Q: The target is the transcription repressor NadR: MNVNERRLAILQLIKESTTPINGNQLAQQYDVSRQIIVSDIAQLRADNHPIKATKQGYIFQKIGEQGEKYKRTITVRHTSERMLEELKIIVENGAMIDNVSVNHPIYGKISVELMLRSVEECYDFSNDMEEDNGRMLAELTYGIHDHVISAKSEKILDNAVNELRQEGFMYEV

The starting minibinder has 74 residues: MTVKEVLKKMKKDFKKEGYKELLEEVEEVLEMVIEGEENGADNMDFIYVKAAFGVVFFANRLEAQLEYDKRNNQ

Co-folded model of the target and the binder:
Amino acid sequence: MNVNERRLAILQLIKESTTPINGNQLAQQYDVSRQIIVSDIAQLRADNHPIKATKQGYIFQKIGEQGEKYKRTITVRHTSERMLEELKIIVENGAMIDNVSVNHPIYGKISVELMLRSVEECYDFSNDMEEDNGRMLAELTYGIHDHVISAKSEKILDNAVNELRQEGFMYEV
Amino acid sequence: MTVKEVLKKMKKDFKKEGYKELLEEVEEVLEMVIEGEENGADNMDFIYVKAAFGVVFFANRLEAQLEYDKRNNQ
């Protein structure tokens, strides 16, 4: 089984599963290292397959059953202590946080999928980021970054952006 | 580019330019990513996000250093 065939098989297995699929389970099933499985998942996600890693394993995360077809790119700047507040504003208005990205003149666009849809997911993300000694979070206070956010209507996106602006998160030059 | 690919490029660039402290910090973040991948960490999404924020920090510090160097060469 070549690499492409293995990656497609992994994708199909995750898509068909109703429960998270453990990375060790995948490594054992395809007789490869866990590092190879992590690389396979990273490539599948780079190919725009909506795979989310949870503490219980990998899941296929469909975006909107009735279509979350409205998207907006926002640019924000904030202190690390306010990260959870920012994320909660977006999801409590009914939007999803698709990703985080930075545009760099030398390194190009650097983008990572988040797919945060609920306050619980925002809280879990924030706690995981803080438990890693907080060093990386402290450095975010000086960074300007983008999010793609998505919603079922433009009104939801308008409301989220308006609240972010009122609370001082929007970076508008 | 993936976050890992960007970190590898930064490591190479910072080593070439002699940015010793930034190089050590990039190596730390890259090792976090590599270790998570080798162990098949269940929180790999969060590791990649942390690494991406590290990339933002390193890029900003590089820009500040380049601006400083430009002023001192004029």

What is the site like?

A: It includes the target's strand residues I110 and V112, a loop bearing H104 and Y107, helical residues from F125 to L140, and a more polar region around R34 and R45. Structures and outcomes here are computed rather than measured, with a predicted interface score deciding each comparison.

Q: What does E28G do in the binder's helix 2?

A: The starting design has no reliable placement, so E28 has no assignable partners. Predicted affinity is about the same, and the placement stays uncertain. The parent sequence is unchanged.

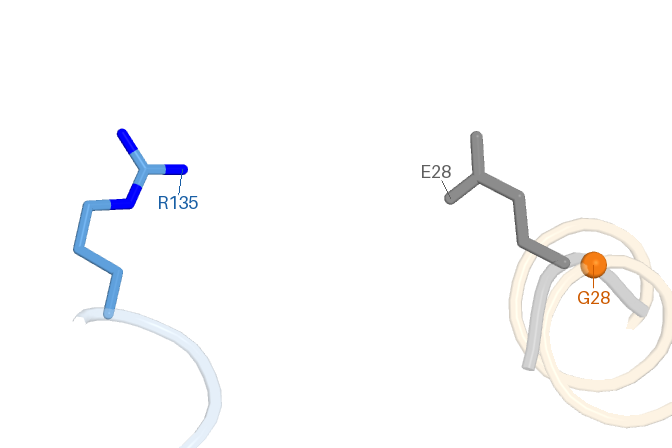
E28G with target R135, showing the old side chain in gray, the new in orange and target residues in blue. Each close-up shows one of several predicted models, with close polar atoms joined by dashes; some don't hold up in repeat predictions, and the text doesn't count them.

Q: And V3I with V6I, in helix 1?

A: Neither valine has dependable contacts. Predicted affinity rises sharply, and this candidate becomes the parent sequence. I3 rests against target V112, and I6 against target Y107. The larger side chains plausibly fill hydrophobic space better, though neither can be credited alone.

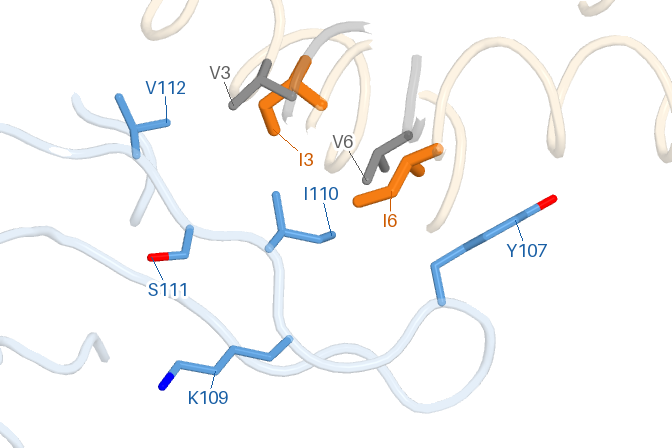
V3I and V6I with target Y107, I110 and V112.

Q: What about A41L and D45L?

A: Loop residue A41 grazes target R34. D45, in helix 3, forms a salt bridge with target R45 and lies against target A53, hydrogen-bonding to its backbone. The modelled interaction gets much weaker. L41 only brushes target A53, and L45 skims target V112, E113, L114 and F125. Leucine cannot supply aspartate's polar bonds, which may explain the loss.

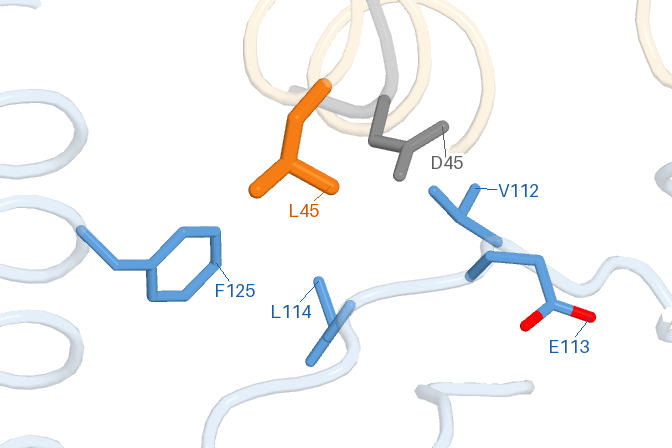
D45L with target V112, E113, L114 and F125, the old binder overlaid on the new pose.

Q: How does D45F fare with N60D?

A: D45 has that same salt bridge, while N60, also in helix 3, hydrogen-bonds to target H104 and the backbone of target L140. This candidate is far inferior by the score and cannot be placed reliably. Disturbing both polar attachments together is a likely cause.

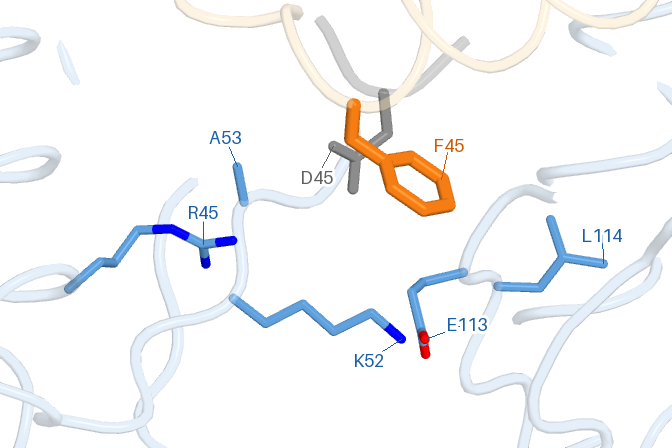
D45F with target R45, A53 and L114.

Q: Suppose D45E comes with V49R?

A: D45 pairs with target R45, and V49 sits against target V112 and F125. Predicted affinity falls steeply. E45 keeps the salt bridge but loses target A53, and R49 retains only target V112. The binder's backbone bonds to target R34 and Q35 also go. A longer acid, a charge in a hydrophobic patch, or both could be responsible.

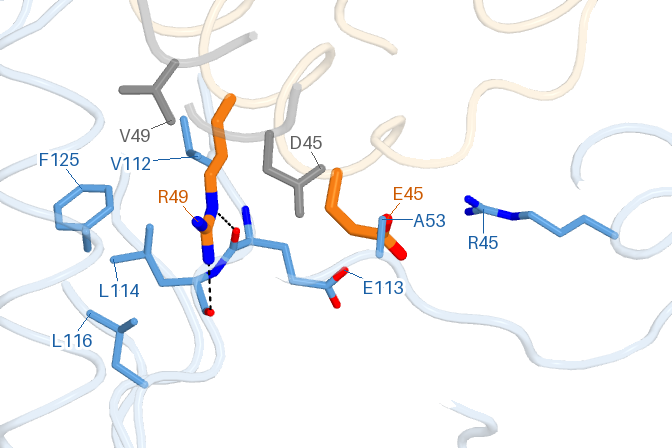
D45E and V49R with target R45, A53, V112 and F125.

Q: What happens with A59L and L62Y, further along helix 3?

A: A59 touches target H104 and Y107, and L62 touches target I106 and Y107. The modelled interaction gets far weaker. L59 keeps its partners, but Y62 finds no lasting contact, and binder N60 loses a hydrogen bond to target H104. This target loop may have little room for extra bulk.

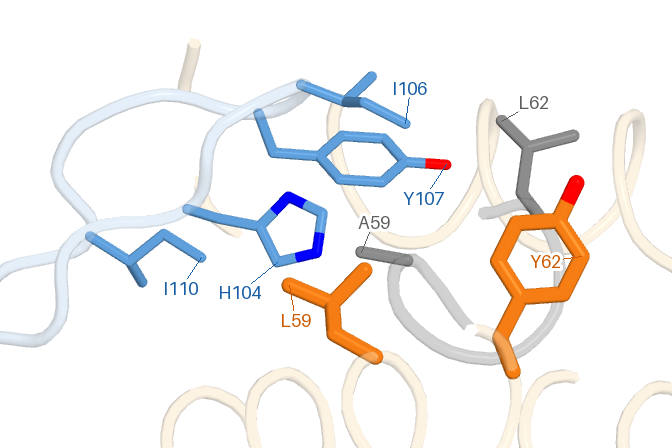
A59L and L62Y with target H104, I106 and Y107.

Q: And N60Q with L66V?

A: N60 bonds to target H104 and L140, while L66 just reaches target I106. By the score, the candidate is greatly inferior. Q60 makes only glancing contacts around target E139 and L140, and V66 has no stable partner. Glutamine's extra length may put its amide out of position for hydrogen bonding.

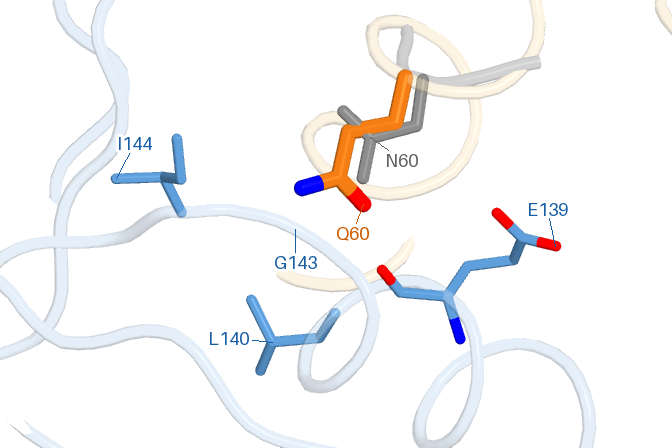
N60Q with target E139, L140, G143 and I144, the old binder overlaid on the new pose.

Q: What comes of E37K and A59Q?

A: E37, in helix 2, lightly touches target Q35 and V38, and A59 lies against target H104 and Y107. Predicted affinity falls a long way, leaving no trustworthy pose. Charge reversal near the target's arginines or crowding at its loop might contribute.

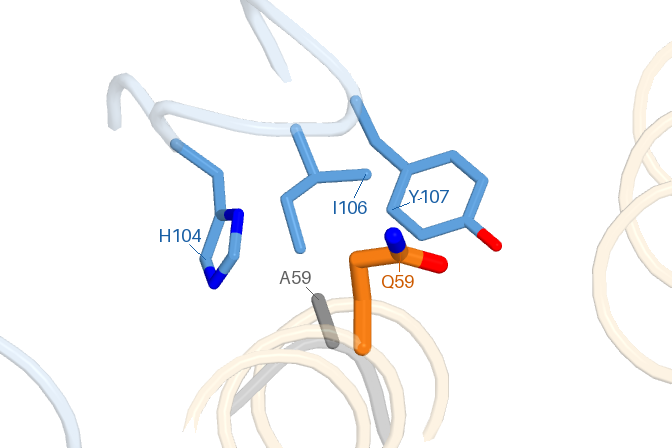
A59Q with target H104, I106 and Y107, the candidate overlaid on the earlier pose.

Q: What does V55A do by itself?

A: V55, in helix 3, contacts target I110. The modelled interaction gets stronger, so the mutation enters the parent sequence. A55 still touches I110. Binder E25 gains a salt bridge to target R135, V56 meets target V102, and E63 hydrogen-bonds to target H104, although binder I3, I6 and E38 lose contacts. The smaller side chain probably lets the helix settle differently.

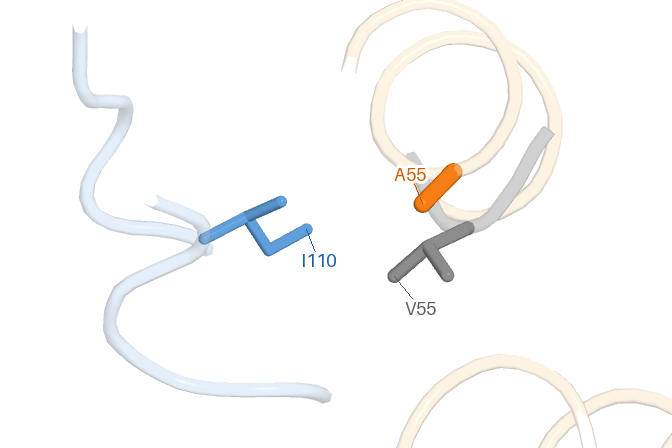
V55A with target I110.

Q: How about V29Y and E37T in helix 2?

A: V29 grazes target M136, and E37 now rests on target V38. This candidate is far inferior by the score. Its placement is too uncertain for contacts to explain why.

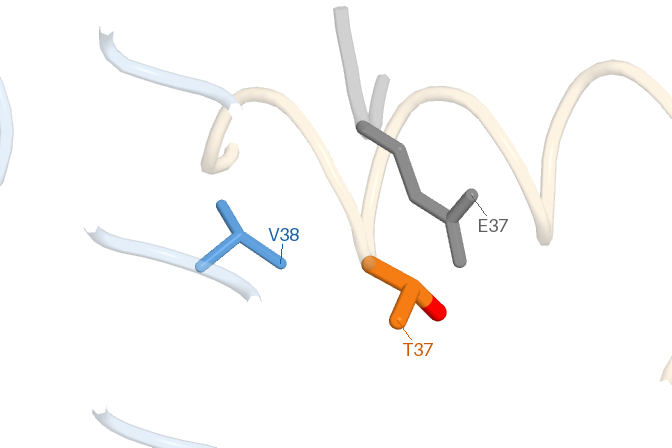
E37T with target V38, the candidate overlaid on the earlier pose.

Q: And F46Y in helix 3?

A: F46 lies against target D128, M129 and D132. Predicted affinity is essentially unchanged, so the parent sequence keeps phenylalanine. Y46 hydrogen-bonds to target D132 and the D128 backbone but leaves M129. The new bonds may merely repay the cost of taking the hydroxyl out of water.

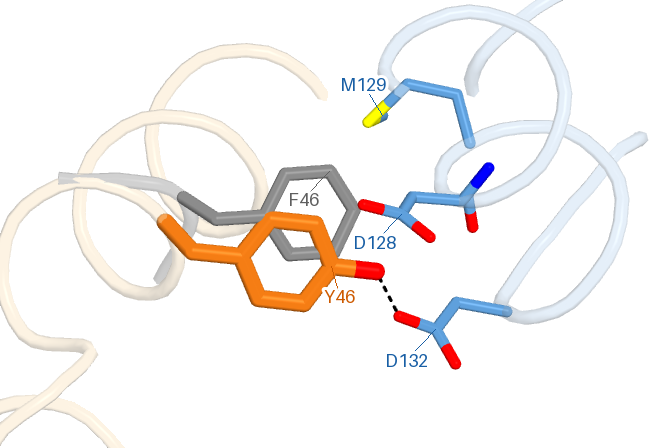
F46Y with target D128, M129 and D132.

Q: What follows from E37Q with G40S?

A: E37 touches target V38, and loop residue G40 makes a backbone hydrogen bond to target R34. The modelled interaction gets much weaker, with no dependable pose. The loop may need glycine's flexibility, but every candidate altering E37 also fares badly, so the cause is unresolved.

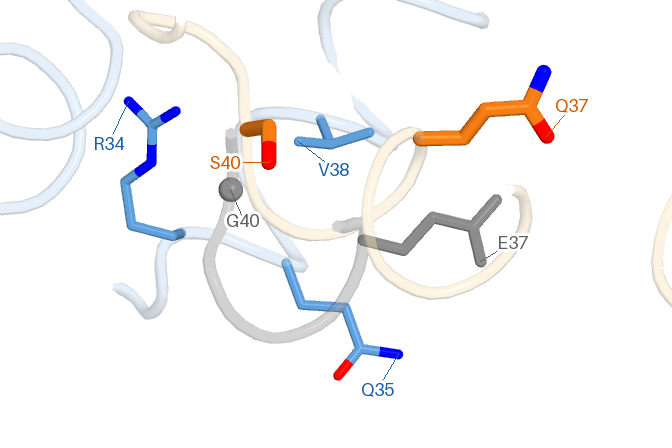
E37Q and G40S with target R34, Q35 and V38, the candidate overlaid on the earlier pose.

Q: What about A41T and N43H in that loop?

A: A41 brushes target R34 and V38, while N43 has no consistent partner. The candidate is superior by the score and becomes the parent sequence. T41 still grazes R34, H43 and F46 both meet target K55, and binder F53 reaches target V100. The added packing may help, though the mutations' effects cannot be separated.

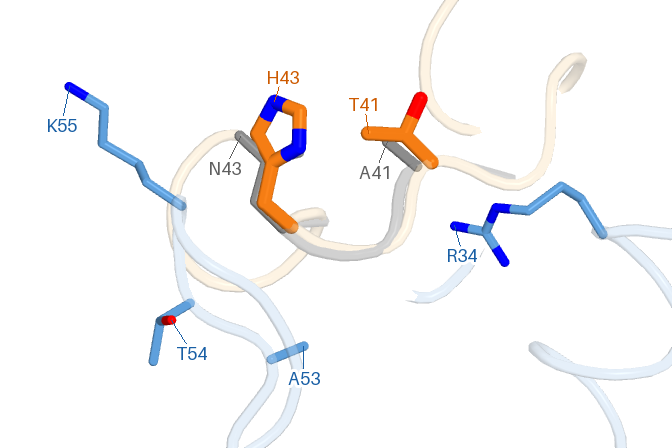
A41T and N43H with target R34 and K55, the old binder overlaid on the new pose.

Q: How does A52R compare?

A: A52, in helix 3, sits against target V112. Predicted affinity falls sharply, and no reliable placement emerges. A long, charged side chain probably cannot fit where a methyl group meets the strand.

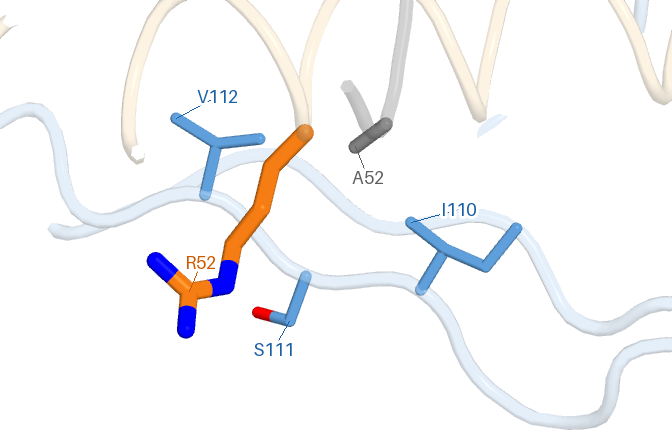
A52R with target I110, S111 and V112.

Q: And D42Q together with F53V?

A: Loop residue D42 forms a salt bridge with target R34, bonds to the target's G23 backbone and touches its Y58. F53, in helix 3, nestles among target V100, F125, M129, M136, L137 and L140. The modelled interaction gets weaker. Q42 bonds to the target backbone at G23 and K55 but lacks the salt bridge, while V53 reaches only target M129 and L137. Lost charge pairing and an underfilled pocket are both plausible causes.

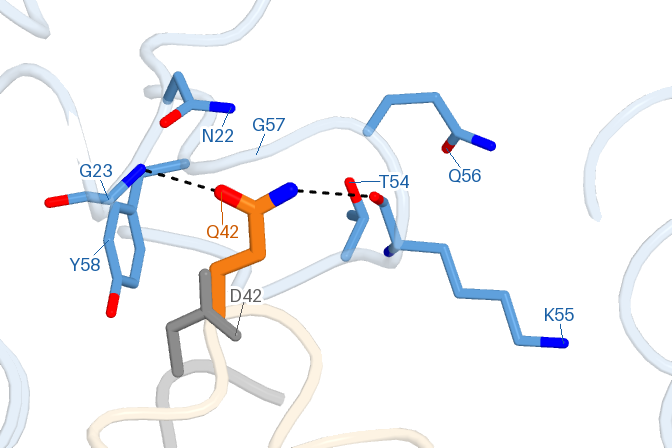
D42Q with target G23, K55, G57 and Y58.

Q: What do E38Y and R61K do?

A: E38, in helix 2, bonds through its backbone to target Q35, and R61, in helix 3, forms a salt bridge with target E139. The candidate is about level by the score and is not carried forward. Y38 leans on Q35, while K61 hardly reaches E139. Either the original bonds matter little or the changes offset each other.

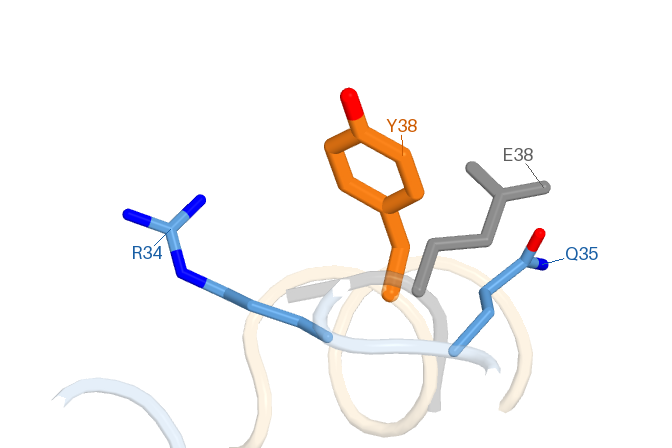
E38Y with target R34 and Q35, the old binder overlaid on the new pose.

Q: Which design ranks highest overall?

A: The one carrying V3I, V6I, A41T, N43H and V55A: MTIKEILKKMKKDFKKEGYKELLEEVEEVLEMVIEGEENGTDHMDFIYVKAAFGAVFFANRLEAQLEYDKRNNQ

Its predicted affinity is far above the start's, and its interface is confidently modelled.

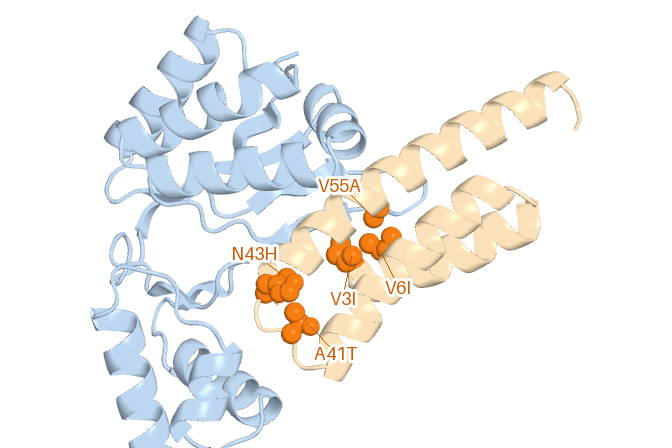
The final complex, with the target pale blue, the binder pale orange and side chains differing from the start as orange spheres.

Q: So what does this target want from a binder?

A: The predictions favor a helix 3 with well-matched hydrophobic side chains: aromatic F53 in the pocket around target M129 and L137, V49 against target V112 and F125, and L62 beside target I106 and Y107. Alanine suits binder positions 52 and 55, facing the strand, and perhaps 59. Isoleucines at binder positions 3 and 6 are favored as a pair, though only I6 touches the target in the final model.

Around that core, they favor binder D42 and D45 pairing with target R34 and R45, N60 hydrogen-bonding to target H104, and a binder loop containing G40, T41 and H43. These preferences come from paired mutations, so each is less certain. The predictions argue against arginine in the hydrophobic face, extra bulk beside the target's H104 loop, and replacing the short polar side chains at binder positions 42, 45 and 60.